# Fitting a minibinder to a nucleoside diphosphate kinase regulator

A histidine on a short helix marked this site on the nucleoside diphosphate kinase regulator from Microvirga. Its ring offered both a flat packing surface and hydrogen-bonding nitrogens, and a longer helical stretch lay nearby.

Target sequence, possibly one domain of the protein: MTKKTARIAKPRITLTAVDHEKLSTLAEAALHTMPDVARELAEELDRAHILPGGKQRADAVHMGCEVDFRDDTTGRVQTVTLVYPHEADISQGRISVLTPIGTALIGLPLGQSIDWTTRTGESKRLTVLQIRKLASVEQEAV

Starting minibinder, 77 residues: SEEEKEAKLRILKELAEILMRYKYRGKLSEKQIKKIMRILKEFIKRKLENGEYRDEEDLLEQAISEMVMLILRIRDQ

Computed backbone of the complex, before any changes:
């Protein structure tokens, strides 16, 4: 019997108290209807570190970030914005945290890779290349 | 369509079950639940009319997310 291939462990995620409460409420609400995704998210949240004073790490993916990542299987780079499910819009690159790739991305540090499983059961790896904050300052300038 | 109507009913049933757990725990009043359900019915209607969903599971995910934001907003107001 061959040893299972070693997988990259996801680091303990960091969140604001506001996002932790929103995500925890979302996972609880979805637990009976979408148990696989909700349970995975709840496990991440149970071990999460909550940053004091509403701070967010600039070097880790958080809700509302625009993220550039590489699909290490194909070498393709994609840009997405991580959002809550009711804000999702694939045509604008806004992906829900309640998806396999969204759950893999939340809390992942800049430059970090992680293994994740597609909706069809295929194991893949992604690497975070860039994290950008919401551009609200640029849109409200002037 | 009859498929969309059946999907809407299934989604509303799931949402109602979630909201009743909040009522049972004393987190929401019956009046608040009725208000949230009215808003959610309209949300789902618009999504169905505009085709802003991939499938029923996606629409349910969106509706649950909207419901959560409504619950938290009512508490904060």
């Amino acid at each position: 019997m061959t040893k299972k291939t070693a997988r990259i462990a996801k680091p303990r995620i960091t969140l604001t108290a506001v996002d932790h409460e929103k995500l925890s409420t979302l996972a609880e609400a979805a637990l009976h209807t979408m148990p696989d995704v909700a349970r995975e998210l709840a496990e991440e949240l149970d071990r999460a570190h909550i940053l004091p004073g509403g701070k967010q790490r600039a070097d880790a993916v958080h809700m509302g970030c625009e993220v550039d990542f590489r699909d290490d299987t194909t070498g393709r780079v994609q840009t997405v914005t991580l959002v809550y499910p009711h804000e999702a819009d694939i045509s604008q690159g806004r992906i829900s945290v309640l998806t396999p790739i969204g759950t893999a991305l939340i809390g992942l540090p800049l430059g970090q890779s992680i293994d994740w499983t597609t909706r069809t059961g295929e194991s893949k790896r992604l690497t975070v290349l860039q994290i950008r904050k919401l551009a609200s300052v640029e849109q409200e300038a002037v | 369509s009859e498929e969309e109507k059946e999907a809407k009913l299934r989604i509303l049933k799931e949402l109602a079950e979630i909201l009743m757990r909040y009522k049972y725990r004393g987190k929401l009043s019956e009046k608040q639940i009725k208000k949230i359900m009215r808003i959610l019915k309209e949300f789902i209607k618009r999504k169905l009319e505009n085709g802003e969903y991939r499938d029923e599971e996606d629409l349910l995910e969106q509706a649950i997310s909207e419901m959560v934001m409504l619950i938290l907003r009512i508490r904060d107001q």

All structures and binding effects here were computed, not measured, and may be mistaken.

The binder's third helix ran across the site, from the target's Glu21 to its Met34 and the histidine, His86. Each step made replacements in the reference, the best design up to that point.

## Step 1: asparagine in place of Phe43, aspartate in place of Met69, phenylalanine in place of Val68

This variant scored far below the reference and had no reliable pose. Phe43, in the second helix, had touched the target's His86. In the third, Val68 had rested against the target's Thr25 and Leu26, and Met69 against its Lys22, Tyr84 and His86. Crowding or lost nonpolar contact could have been responsible.

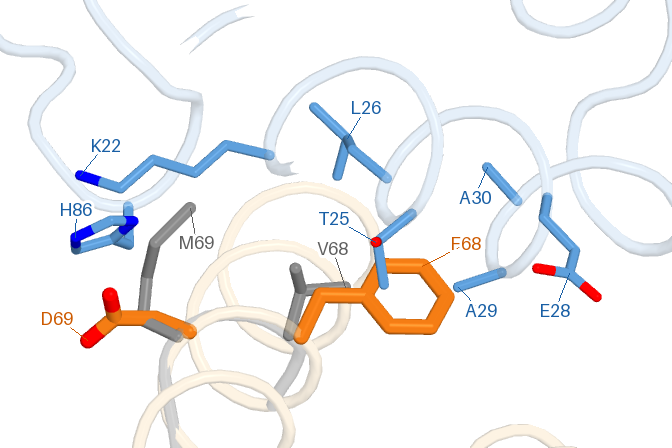
Phenylalanine in place of Val68 and aspartate in place of Met69, overlaid on the earlier pose near target Lys22, Thr25, Leu26 and His86, with old side chains gray, new ones orange and target residues blue. Dashes in these pictures mark polar contacts in a single prediction; the text follows the consensus of the predictions, so the two can differ.

## Step 2: isoleucine in place of Arg54, leucine in place of Ser65

Predicted binding was far worse, with no dependable placement. Arg54, in a loop, had sat near the target's like-charged Arg119. Ser65, in the third helix, had nestled against the target's Pro85 and His86, hydrogen bonding to the histidine's backbone and side chain. Leucine was bulkier and lacked the hydroxyl.

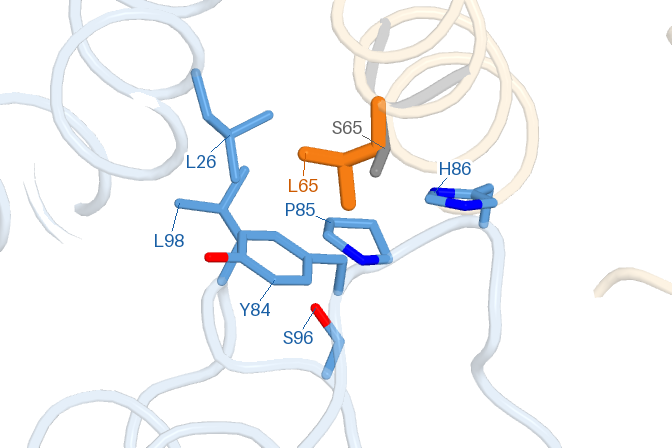
Leucine in place of Ser65, overlaid on the earlier pose near target Leu26, Pro85 and His86.

## Step 3: asparagine in place of Gln62, phenylalanine in place of Ser65, asparagine in place of Leu72

The result fell far below the reference, and its pose was uncertain. Along the third helix, Gln62 had touched the target's His86, and Leu72 its Glu21 and Lys22. A ring may not have fitted in the serine's space, though all three replacements disturbed contacts.

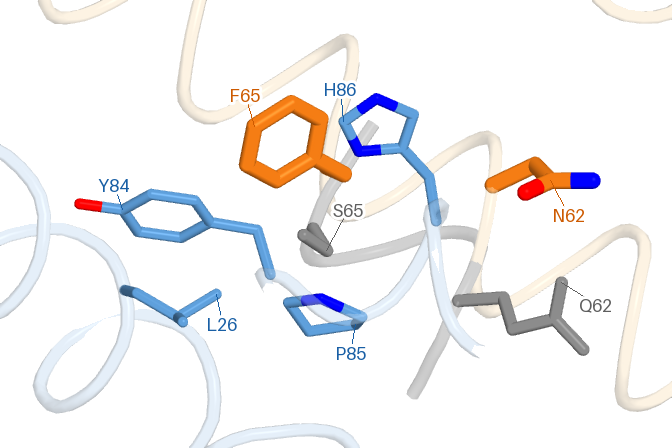
Phenylalanine in place of Ser65 and asparagine in place of Gln62, near target Pro85 and His86.

## Step 4: serine in place of Glu14, glutamate in place of Met69

This pair was predicted to bind worse. Position 14, in the first helix, lost its faint contact with the target's Thr33, while binder Tyr22 settled against target Thr25. Glu69 formed a salt bridge with the target's Lys22 and still touched His86, but left Tyr84. The ion pair perhaps failed to repay the lost aromatic contact.

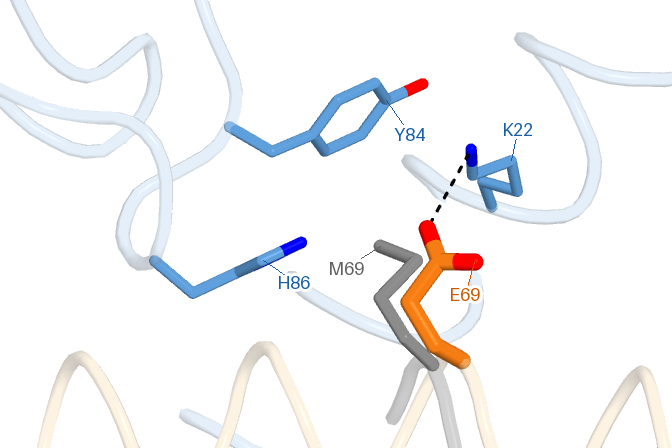
Glutamate in place of Met69, near target Lys22, Tyr84 and His86.

## Step 5: phenylalanine in place of Arg21, lysine in place of Arg54

The design scored far lower and could not be placed with confidence. Binder Arg21, in the first helix, had leaned on the target's His32, while lysine preserved the charge at 54. The old contacts did not explain so large a drop.

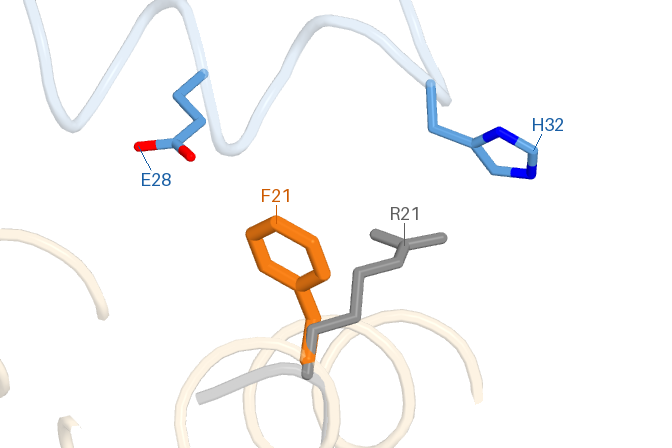
Phenylalanine in place of Arg21, near target Glu28 and His32.

## Step 6: lysine in place of Glu14, glutamate in place of Ser65, leucine in place of Met69

A large fall in predicted binding left no trustworthy pose. Glutamate put a long, charged side chain where serine had bonded to the target's His86, and branched leucine may have fitted less well than flexible methionine beside its Tyr84.

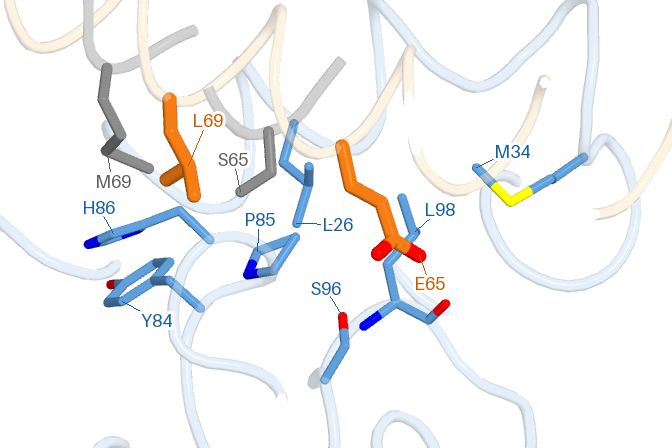
Glutamate in place of Ser65 and leucine in place of Met69, near target Tyr84, Pro85 and His86.

## Step 7: asparagine in place of Glu14, leucine in place of Gln62

The variant scored far below the reference, without a settled pose. Glu14 had only grazed the target's Thr33. Leucine removed a polar tip beside the target's His86, a possible but unproven cause.

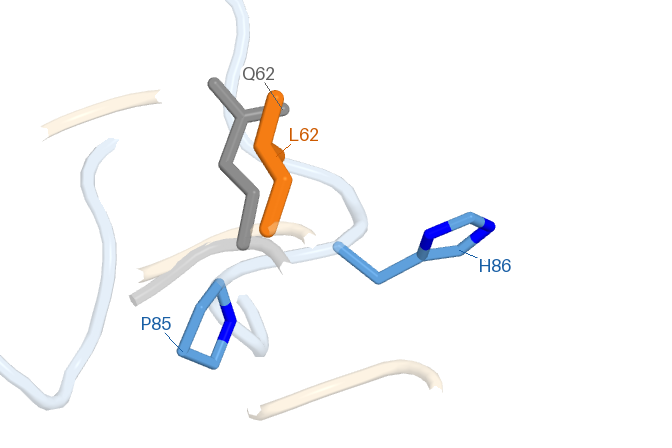
Leucine in place of Gln62, near target Pro85 and His86.

## Step 8: asparagine in place of Tyr22, valine in place of Ile64

Binding was predicted to be far worse, and placement was unreliable. Tyr22, in the first helix, had brushed the target's Thr25 and Glu28. Ile64, in the third, had covered its Ala29. Shrinking both may have left gaps against the target's helix.

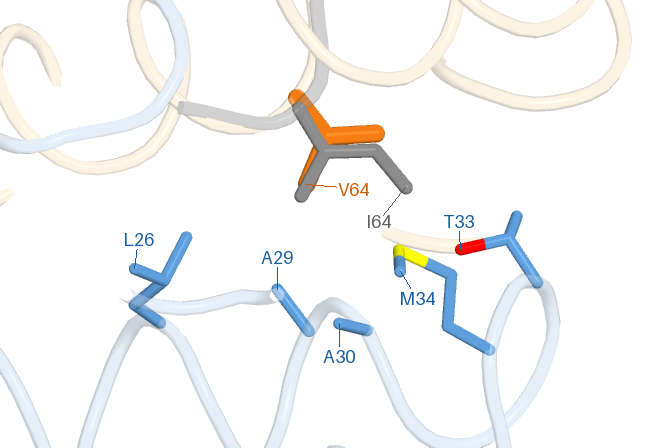
Valine in place of Ile64, near target Leu26, Ala29 and Thr33.

## Step 9: histidine in place of Gln62, aspartate in place of Ser65, lysine in place of Glu66

These replacements scored far below the reference and gave no convincing pose. All three original residues had faced the target's His86, Glu66 only marginally. Even aspartate, short and polar, may have been too large or too charged for the serine's spot.

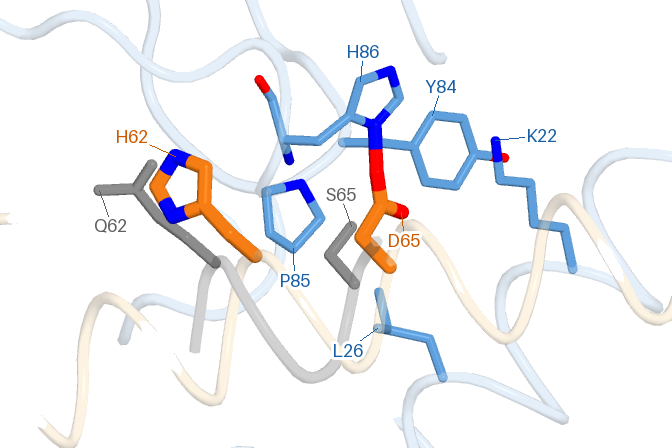
Aspartate in place of Ser65 and histidine in place of Gln62, near target Pro85 and His86.

## Step 10: threonine in place of Ser29, lysine in place of Gln62

This design scored far above the reference and replaced it. Binder position 29, in a loop, made no lasting target contact before or after. Lys62 kept the contact with the target's His86 and added a hydrogen bond to its Ala88 backbone, while binder Arg54 came to rest on target Ile90. Lysine's reach probably helped, although it was not tested alone.

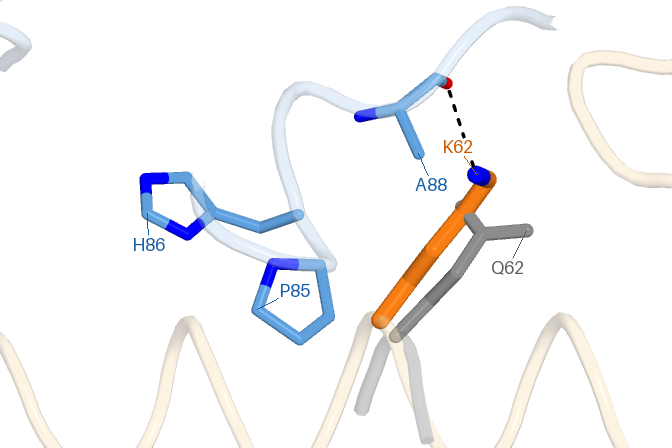
Lysine in place of Gln62, near target Pro85, His86 and Ala88.

## Step 11: arginine in place of Glu57, alanine in place of Glu61

The pair was predicted to bind better, and both third-helix replacements were carried forward. Arg57 brushed the target's Thr33, where glutamate had made no stable contact. Ala61 touched the target's Met34 as Glu61 had, plausibly sparing that nonpolar side chain a charged neighbor.

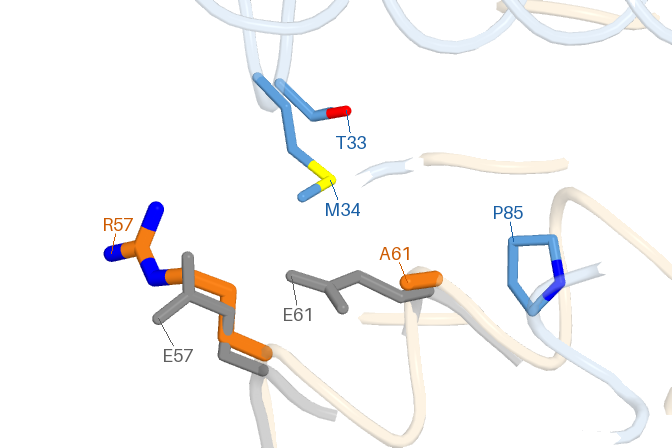
Alanine in place of Glu61 and arginine in place of Glu57, near target Thr33 and Met34.

## Step 12: glutamine in place of Lys47, leucine in place of Ser65

The variant scored far lower and lost any reliable pose. Lys47, in the second helix, had only skimmed the target's His86. Leucine at 65 had now fared badly with two different partners, pointing to the loss of the small, hydrogen-bonding serine.

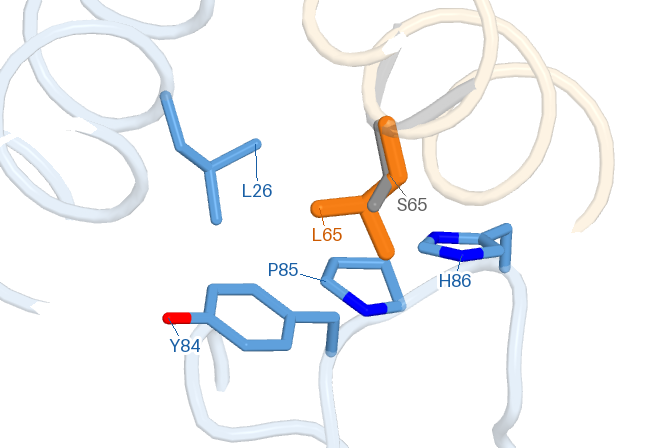
Leucine in place of Ser65, overlaid on the earlier pose near target Tyr84, Pro85 and His86.

## Step 13: leucine in place of Ile18, glutamine in place of Arg54

Predicted binding was essentially unchanged, so the reference stayed. In the first helix, Leu18 met the target's Ala29 more lightly than isoleucine had. Gln54 kept the contact with target Ile90, and binder Phe43 regained target His86. Arginine thus seemed dispensable at 54, unless opposing effects had canceled.

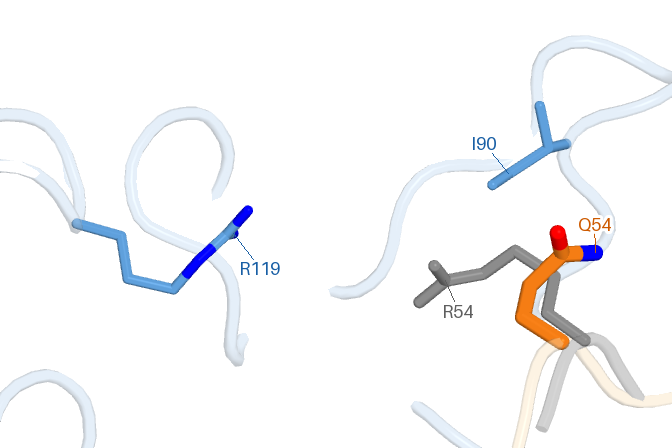
Glutamine in place of Arg54, near target Ile90 and Arg119.

## Step 14: lysine in place of Glu66, methionine in place of Val68

This combination scored far below the reference. Lys66 only grazed the target's His86 and Gln139. Met68 kept target Thr25 but traded Leu26 for Lys22 and Tyr84, and binder Met69 lost that tyrosine. The longer side chain apparently intruded on its neighbor, and Arg57's new contacts with target Thr33 and Met34 did not compensate.

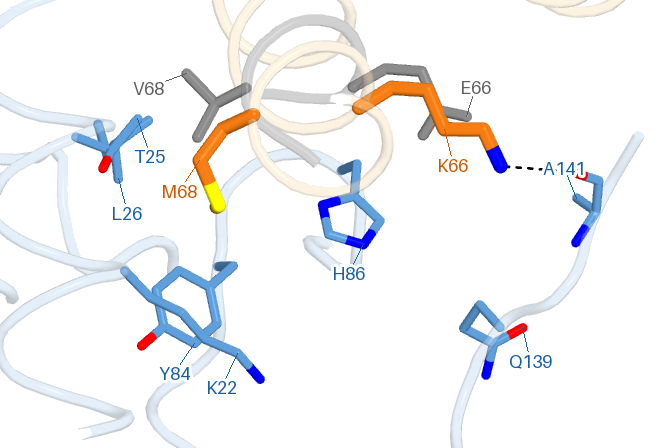
Methionine in place of Val68 and lysine in place of Glu66, near target Thr25, Leu26, Tyr84 and His86.

## Step 15: methionine in place of Leu60, methionine in place of Arg75, histidine in place of Asp76

Predicted to bind better, this design became the reference. In the third helix, Met60 retained the contact with the target's Thr33. Position 75 gave up its salt bridge to target Glu21, but His76 hydrogen bonded to that glutamate, which Asp76 had not engaged. Binder Glu14 also settled against target His32 and Thr33, hydrogen bonding to the histidine. No single replacement could be credited.

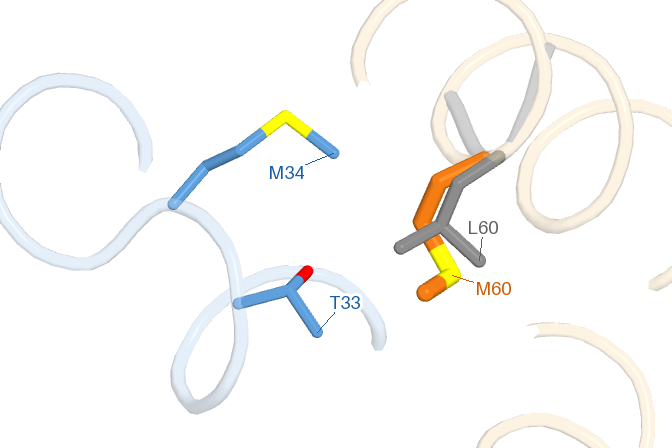
Methionine in place of Leu60, near target Thr33 and Met34.

## Step 16: asparagine in place of Arg57, leucine in place of Val68

The outcome lay far below the reference, even though position 57 no longer held a positive charge near the target's Arg119. Leu68 still touched target Thr25 and Leu26, but binder Glu14, Met69 and Leu72 lost packing against target His32, Tyr84 and Thr25, respectively. The extra bulk may have wedged the surfaces apart.

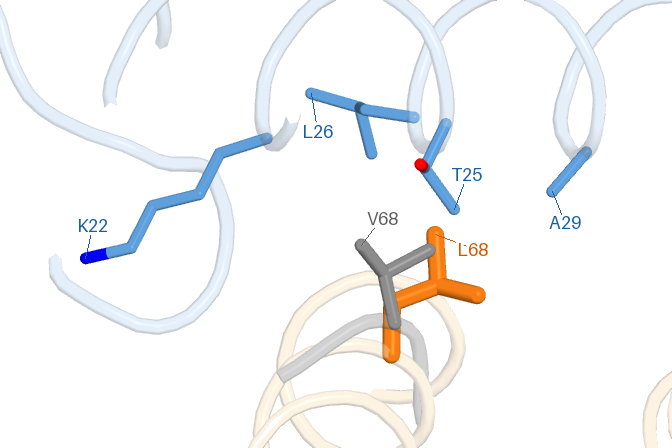
Leucine in place of Val68, near target Thr25 and Leu26.

## Step 17: lysine in place of Ser65, glutamine in place of Glu66

Predicted binding dropped sharply, leaving no credible pose. Glu66 had been peripheral, making the serine's lost fit against the target's Pro85 and His86 the likelier cause. Lysine could donate hydrogen bonds but was probably too long.

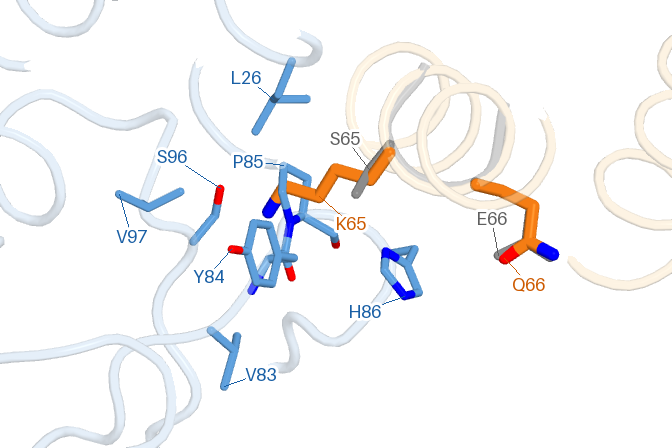
Lysine in place of Ser65 and glutamine in place of Glu66, overlaid on the earlier pose near target Pro85 and His86.

## Step 18: tyrosine in place of Met60, valine in place of Leu72

The design scored far below the reference. Tyr60 still met the target's Thr33, but binder Glu14 lost its hold on target His32 and Thr33, perhaps displaced by the ring. The shorter Val72 kept target Glu21 and Lys22 but no longer reached Thr25.

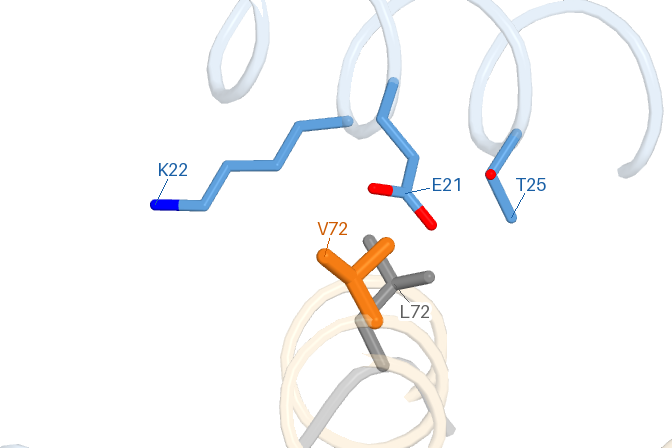
Valine in place of Leu72, near target Glu21, Lys22 and Thr25.

## Step 19: isoleucine in place of Tyr22, serine in place of Leu72

This variant was predicted to bind worse. Ile22 lay against the target's Glu28, whereas tyrosine had brushed its Thr25. Ser72 retained only target Lys22, which binder Val68 now also touched, and binder Glu14 lost target His32. Serine probably covered too little of the target's helix.

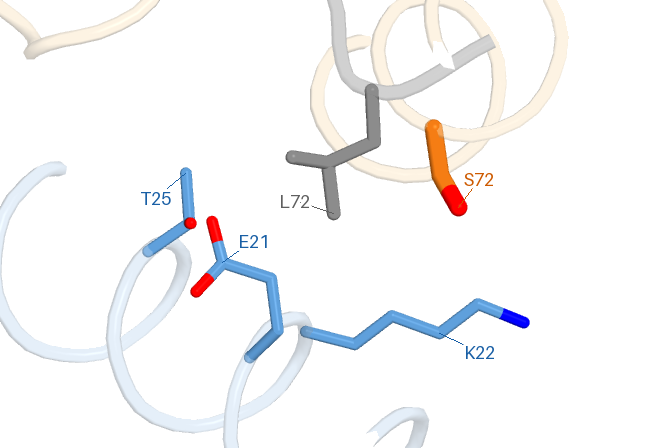
Serine in place of Leu72, near target Glu21, Lys22 and Thr25.

## The resulting design

The best design was the reference from step 15, carrying the replacements of steps 10, 11 and 15. It scored far above the start, with a confidently predicted interface.

Its sequence: SEEEKEAKLRILKELAEILMRYKYRGKLTEKQIKKIMRILKEFIKRKLENGEYRDERDLMAKAISEMVMLILRIMHQ

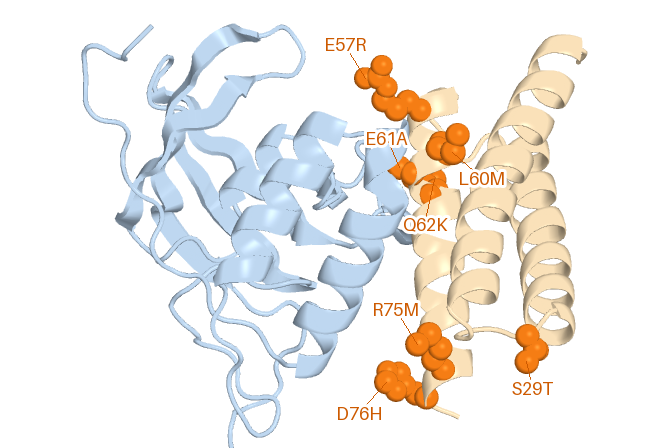
The final complex, with the target pale blue, the binder pale orange and side chains differing from the start as orange spheres.

## What the target wanted from a binder

The predictions favored a small hydroxyl side chain at binder position 65, hydrogen bonded to the target's His86. Every variant with a larger residue there, whether nonpolar or charged, lost its pose. Nearby, they favored lysine at 62, reaching the target's Ala88 backbone.

Along the target's helical stretch, they favored closely sized nonpolar residues: compact Val68 against Thr25 and Leu26, Met69 spanning Lys22, Tyr84 and His86, and Leu72 covering Glu21, Lys22 and Thr25. Binder Ile18 and Ile64 covered target Ala29, while Met60 and Ala61 met target Thr33 and Met34. Polar contacts lined the edges, pairing binder Glu14, Arg25 and His76 with target His32, Glu28 and Glu21, respectively.

The predictions argued against enlarging positions 65 or 68, shortening 64 or 72, and putting an acid at 69, even one that gained a salt bridge. Because replacements always came in groups, these preferences remained inferences, firmest at the positions tried repeatedly.